Refining a minibinder against an HD domain-containing protein

The surface this binder covers is a largely helical face of an HD domain-containing protein from Eubacteriales, where leucine, isoleucine and aromatic side chains lie among charged ones. The 63-residue binder lays two helices and their connecting loop across it. All structures and outcomes here are computed, and none is measured.

Target sequence: MDKLLDLTRDFDAAKAAFEAYLDEYDRADDKIHLKIVHTYGVVDASEDIARRMGLDEEDVQLAKVIGLLHDIGRFEQIRRFDSFEPGTM

Starting binder: MSEAALEERLERAVSILRRARDPLRGAVRFLVGGPNAALAEEALDSGEPLAEILAELYRLDRQ

Predicted complex (target, then binder):
Amino acid sequence: MDKLLDLTRDFDAAKAAFEAYLDEYDRADDKIHLKIVHTYGVVDASEDIARRMGLDEEDVQLAKVIGLLHDIGRFEQIRRFDSFEPGTM
Amino acid sequence: MSEAALEERLERAVSILRRARDPLRGAVRFLVGGPNAALAEEALDSGEPLAEILAELYRLDRQ
């Protein structure tokens, strides 16, 4: 089994990897902090929806990992470019 | 809601979520490859499809 596939099916493992990845970023920066809060809010909402629809545990885990990673590129964007700079995404 | 309608809704939700597999592969590369990856554009490209997939799931939930 591919390690990448395992993370998409195991939210706890994905979260641990995500938190380790974030160790390189300044979590006290306002934009970084808000993005983290938003990310976990989306994880919770996506889990709630998946469970209410009756999805099995594998697909609930998938919904949570999607929520966890949906903004993953934004952390590097914030670090590389001050959000006040032209061209920031 | 009938049993058939519930099954159709479940199958639609699974279909929506399972489309995330390819963009998730890109996003996970950033997690396991570590920070300072030269692939910042690839990370951004991976996240946008995931956000769109979540939006579809949320719309289905509201129906």

Mutations always refer to the binder. Each mutant is built on the best design so far, called the baseline, and compared with it.

The first mutant carries R9Q and L10R, and its affinity is estimated to be higher than the starting design's. In the first helix, Gln9 packs against target Met53, which arginine only grazed, while Arg10 keeps leucine's contact with target Leu55, presumably through its hydrocarbon stem. Further along, the helix gains contacts with target Asp59, Ile66 and Ile72. Both mutations enter the baseline.

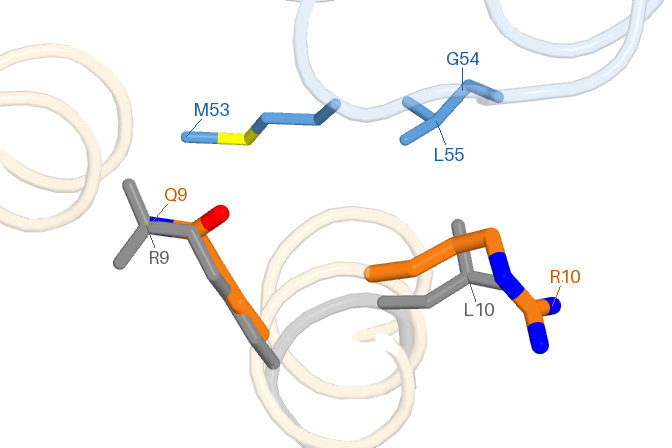
L10R and R9Q beside target Met53, Gly54 and Leu55, with old side chains gray, new ones orange and target residues blue. Dashes in these pictures mark polar contacts in a single prediction; the text counts only contacts that most of the models share.

Together, V14K, L24Y, G47L and I53Y make predicted binding far weaker. No reliable complex emerges, so the cause is uncertain. One suspect is binder position 24, where leucine nestles among target Thr8, Val65, Ile66 and Leu69 and a tyrosine ring may not fit. The baseline stands.

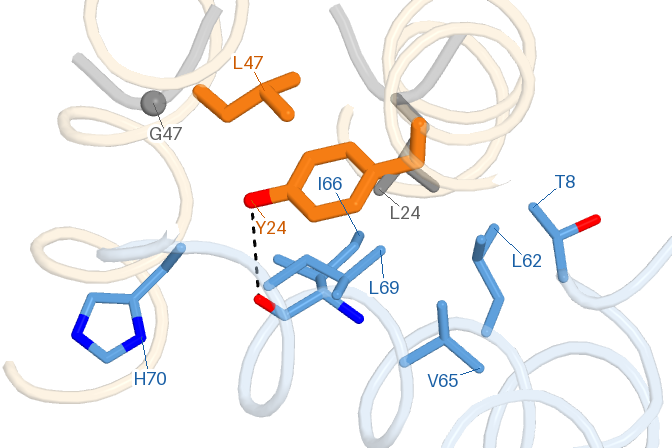
L24Y and G47L with target Thr8, Val65, Ile66, Leu69 and His70.

The A27K and L44F mutant, modelled with the target, seems a weaker binder and is dropped. Lys27 reaches beyond target Leu69 to Ile72, bringing a charge toward nonpolar side chains. In the second helix, Phe44 keeps leucine's contact with target Arg74 but loses Gly73. Either change could be costly.

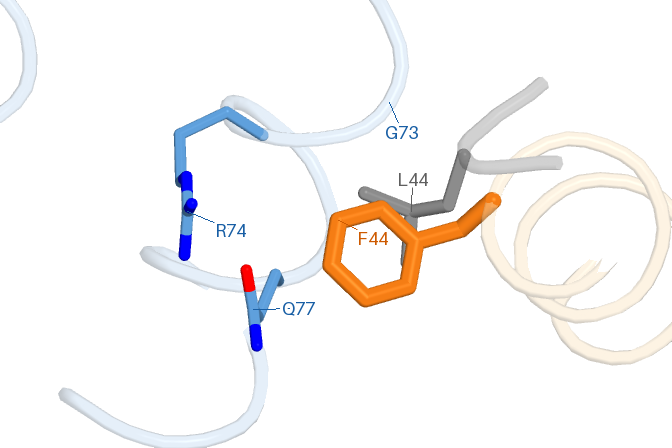
L44F beside target Gly73, Arg74 and Gln77.

For G26V, V32L, A40L and D61Y, the prediction is a probable gain in affinity. Leu32 packs against target Leu7, which valine hardly reached, and Leu40 touches target Gly73 as well as Glu76. Tyr61 trades a salt bridge with target Arg52 for packing against it, keeping Ile49 and Met53. Binder position 26 makes no lasting contact either way. Broader nonpolar coverage may explain the gain, and all four are kept.

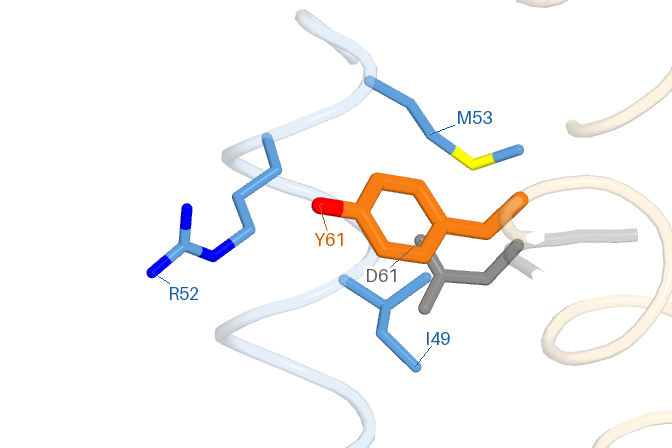
D61Y beside target Ile49, Arg52 and Met53.

With A27L and L54F, estimated affinity falls far below the baseline's, and the binder cannot be placed with confidence. Binder Ala27 and Leu54 rested against target Leu69 and Ile66, respectively. Enlarging side chains that already meet the target may push the helices off it. Neither is kept.

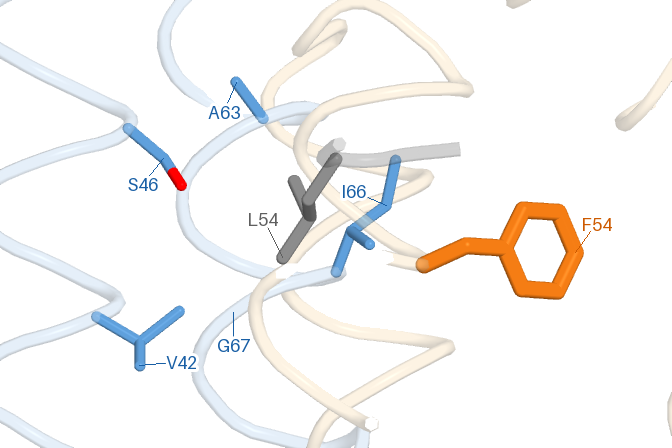
L54F overlaid on the baseline's pose, near target Val42, Ser46 and Ile66.

L24F, F30P, L57R and L60F leave the binder much less sticky in the model, with no dependable pose, and are discarded. Several hazards coincide. Phe24 may crowd the leucine's site, Pro30 may distort the helix while removing a ring that covered target Tyr21, Ile72 and Gly73, and Arg57 puts a charge where leucine met target Ile49 and Met53.

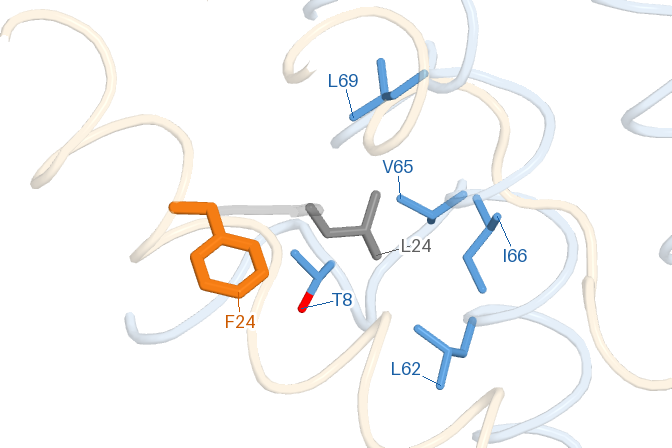
L24F overlaid on the baseline's pose, near target Thr8, Val65, Ile66 and Leu69.

Modelled in complex, the A37P and P49M mutant appears to bind more strongly. In the loop, Pro37 rests on target Arg80, which alanine only brushed, and binder Pro35 gains target Tyr25. Proline restricts the backbone and may hold the loop in a useful shape. Binder position 49 has no steady contact before or after, though an indirect contribution is possible. Both join the baseline.

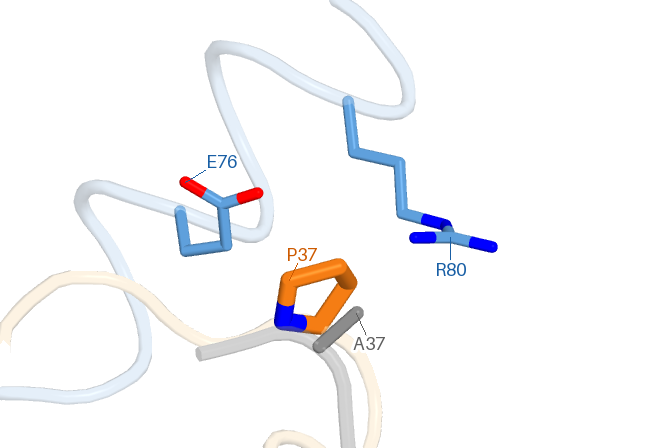
A37P beside target Glu76 and Arg80.

L32M and L54V probably make no real difference to predicted affinity. Met32 still meets target Leu7. Val54 exchanges target Ile66 and Met89 for Val42, while binder Leu17 picks up that Ile66. These modest nonpolar swaps seem to redistribute packing without improving it, and the baseline stays.

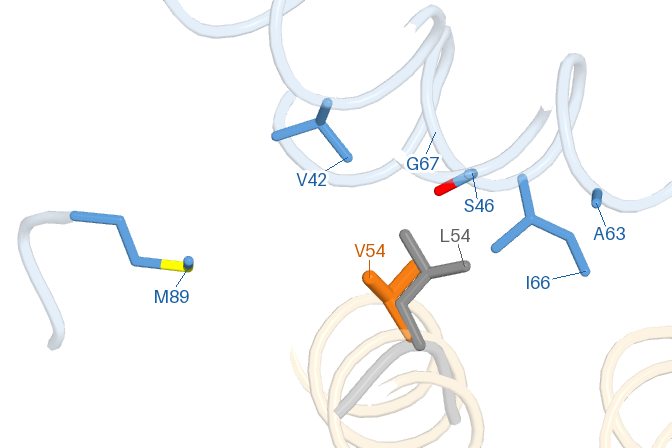
L54V among target Val42, Ser46, Ile66 and Met89.

The mutant with L17F, R29K, L32V and A43R has a far lower estimated affinity and is set aside. Phe17 spreads beyond target Leu62 and Ala63 to Leu55, Asp59 and Ile66, and Arg43 hydrogen-bonds to target Tyr21 and Tyr25. However, binder Arg18 loses its salt bridge to target Asp59, Val32 lets go of target Leu7, and position 29 remains uninvolved. The new contacts may be displacing better ones.

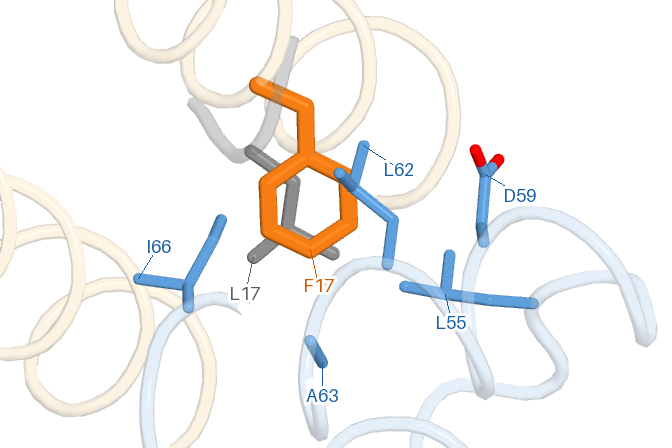
L17F among target Leu55, Asp59, Leu62, Ala63 and Ile66.

Q9R, L31M, Y58A and Y61D leave predicted binding about where it was. Met31 keeps leucine's partners, and Asp61 restores the salt bridge to target Arg52. Arg9 loosens from target Met53, and Ala58 gives up a hydrogen bond to target Ser46 along with most of its packing. Neither binder tyrosine appears essential, though effects could cancel. The baseline is unchanged.

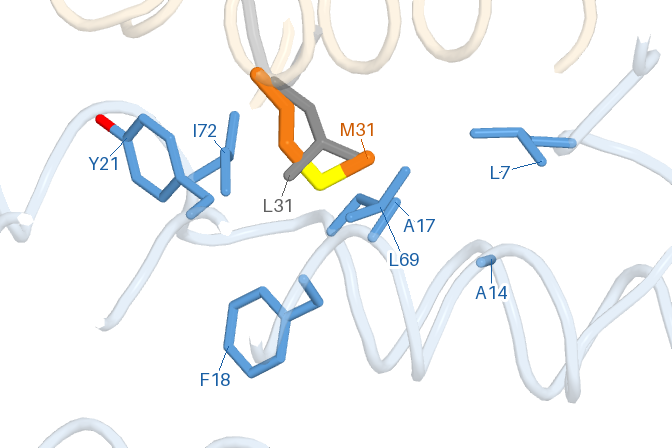
L31M among target Ala17, Phe18, Tyr21, Leu69 and Ile72.

The A27H and A51L mutant is modelled as a much weaker binder and is rejected. Where alanine simply touched target Leu69, His27 hydrogen-bonds to its backbone and also meets target His70 and Ile72. Binder position 51 stays marginal. The added contacts do not explain the drop, but a polar ring may be costly to bury in a tight space.

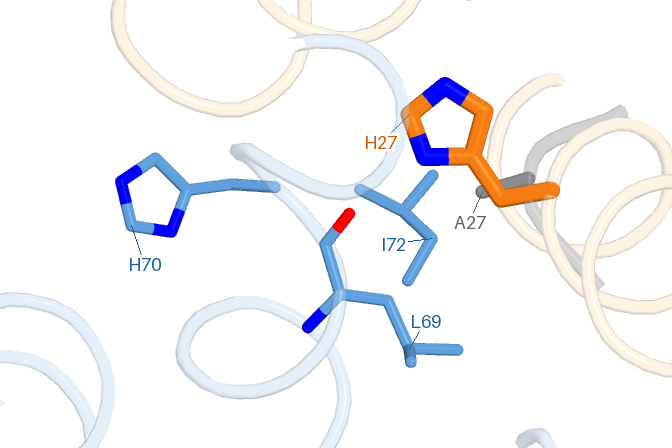
A27H beside target Leu69, His70 and Ile72.

The forecast for R10Q and A20I is a large loss of affinity, so neither is kept. Gln10 swaps contact with target Gly54 for a hydrogen bond to the backbone of target Met53. Ile20 reaches target Leu62 as well as Ile66, but binder Leu17 loses that Leu62 and binder Leu24 loses target Leu69. The branched isoleucine may wedge its neighbors away.

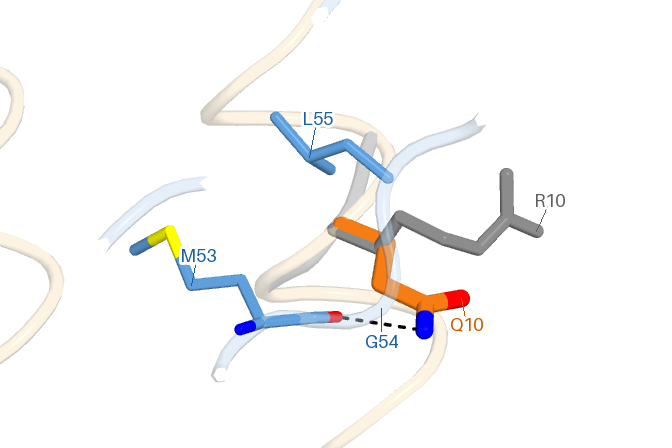
R10Q beside target Met53, Gly54 and Leu55.

With P35G, P37A, L40A and Y58R, affinity is estimated to be lower, and the baseline holds. The trimmed loop largely releases target Tyr21, Glu24, Tyr25 and Arg80, and Ala40 no longer reaches target Gly73 or Glu76. Arg58 retains target Ile49 but loses Ser46 and Met89. The accumulated loss of packing is a plausible cause.

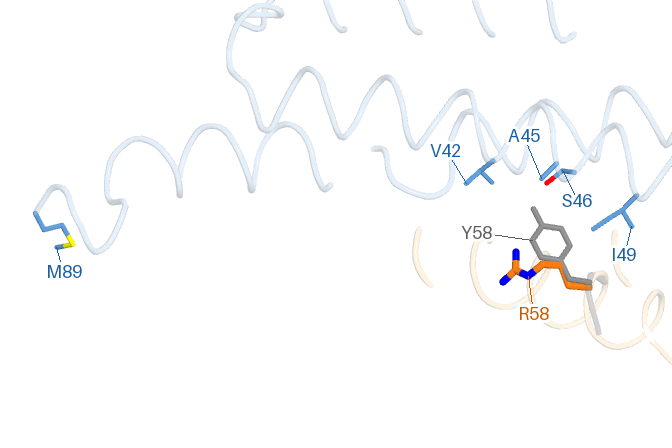
Y58R near target Ser46, Ile49 and Met89.

A4R, Q9R, L31M and P35G make the modelled binder neither more nor less sticky, and are not adopted. Binder position 4 stays off the interface, Arg9 holds target Met53, and Met31 again covers target Ala17, Phe18, Tyr21, Leu69 and Ile72. Gly35 sheds most of proline's packing, which suggests that this loss can be tolerated.

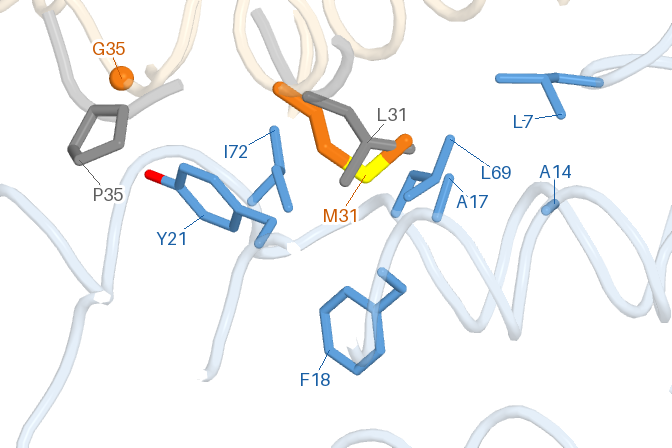
L31M and P35G with target Ala17, Phe18, Tyr21, Leu69 and Ile72.

In its computed complex, the R29V and E48T mutant seems no different as a binder. Neither original side chain has a steady partner on the target. Val29 merely skims target Leu4 and Thr48 finds no partner, so there is little to gain or lose. The baseline remains.

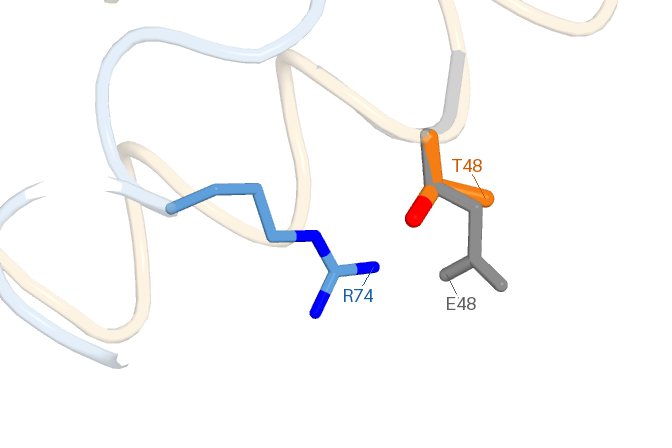
E48T with target Arg74.

For L24M and L60F, the expectation is no real change in affinity, and neither is carried forward. Met24 keeps target Thr8, Val65 and Ile66 and exchanges Leu69 for Leu5, while Phe60 sits on target Met53 as leucine did. A flexible chain appears acceptable at binder position 24, and L60F now looks an unlikely sole cause of the earlier lost pose.

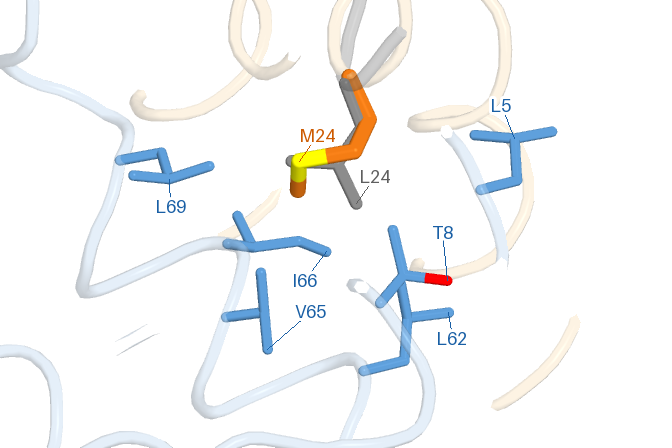
L24M among target Leu5, Thr8, Val65, Ile66 and Leu69.

The A27Y and L60M mutant's estimated affinity is far below the baseline's, and it is dropped. Met60 preserves the contact with target Met53. Tyr27 extends past target Leu69 to His70 and Ile72, while binder Phe30 loses target Gly73 and binder Leu32 loses target Leu7. Crowding at position 27 would fit all the replacements tried there, although none was made alone.

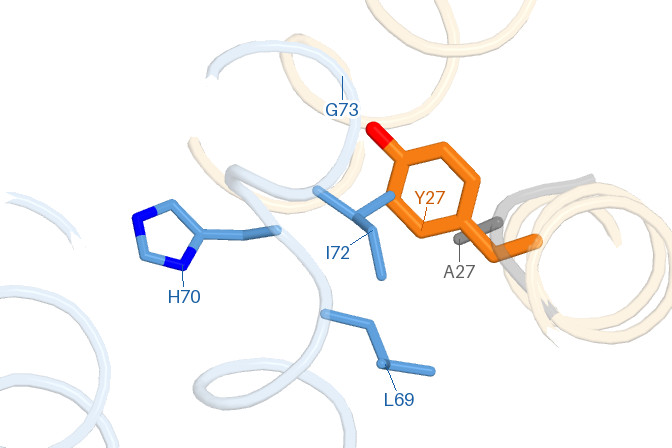
A27Y beside target Leu69, His70, Ile72 and Gly73.

L17F and L31Y sharply weaken predicted binding and are discarded. Tyr31 keeps leucine's partners but brings a hydroxyl into a mostly nonpolar pocket. Phe17 again spreads onto target Asp59, and binder Val14 and Arg18 again lose their hold on it. The repetition suggests that the ring disrupts this patch, though Tyr31 may share the blame.

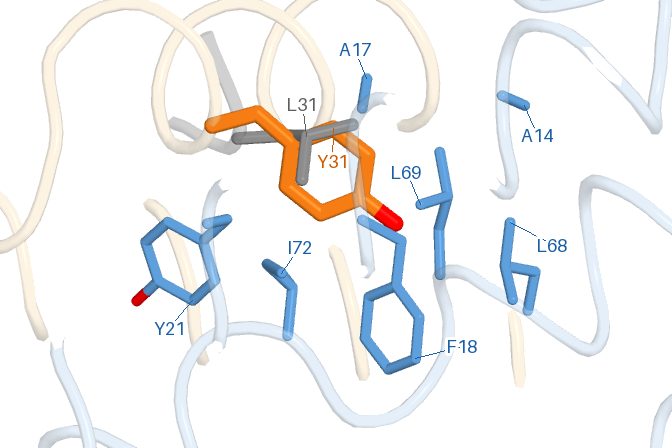
L31Y among target Ala17, Phe18, Tyr21, Leu69 and Ile72.

Modelled with P35D, L44Y, E48Q and Y61V, the binder seems weaker, and the baseline is retained. Tyr44 gains a hydrogen bond to target Arg74, and Gln48 just grazes target His70. Meanwhile Asp35 abandons target Tyr21, Glu24 and Tyr25, Val61 loses target Arg52, and binder Leu31 loses target Leu69. The lost packing may outweigh the new bond, and target Glu24 may repel the aspartate.

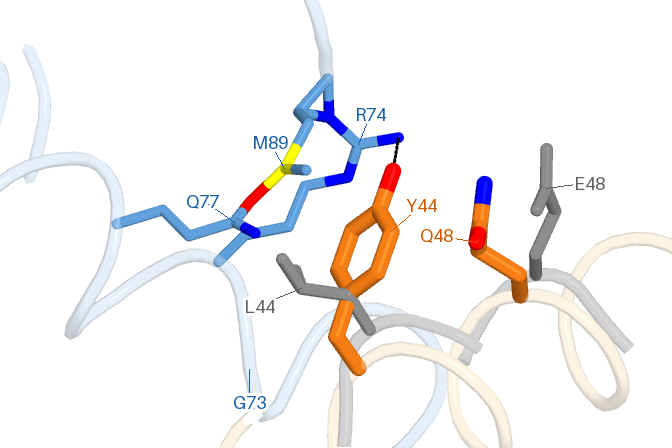
L44Y and E48Q with target Gly73, Arg74, Gln77 and Met89.

The best design overall carries R9Q, L10R, G26V, V32L, A37P, A40L, P49M and D61Y. Its interface is modelled with confidence, and it is predicted to bind far better than the starting design.

Final binder: MSEAALEEQRERAVSILRRARDPLRVAVRFLLGGPNPALLEEALDSGEMLAEILAELYRLYRQ

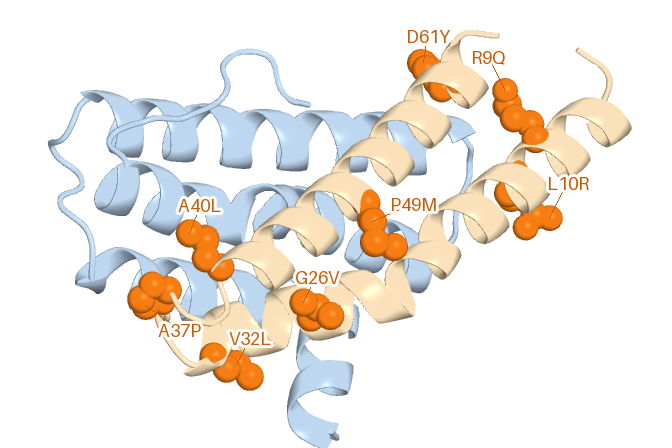
The final complex, with the target pale blue, the binder pale orange and side chains that differ from the start as orange spheres.

For this target, the predictions favor a nonpolar core with closely matched side-chain sizes. Binder Leu17, Leu24 and Leu31 cover the target helix running through Leu62, Ile66 and Leu69, with Leu31 and Phe30 also reaching target Tyr21. Methionine appears tolerated at binder positions 24 and 31, while alanine is favored at 27 and, on thinner evidence, at 20. The second helix supplies leucines at 50, 54, 57 and 60 against target Ile66, Ile49 and Met53.

Around that core, the predicted gains come with Gln9 and Arg10 near target Met53 and Leu55, Leu32 on target Leu7, Pro37 on target Arg80, Leu40 on target Gly73 and Glu76, and Tyr61 on target Arg52. These arrive in groups, so none earns individual credit, and positions 9 and 61 seem to accept their original residues too. The predictions argue against aromatic rings at binder positions 17, 24 and 31, bulk at 27, losing the salt bridge from binder Arg18 to target Asp59, and trimming several contacts in and around the loop at once.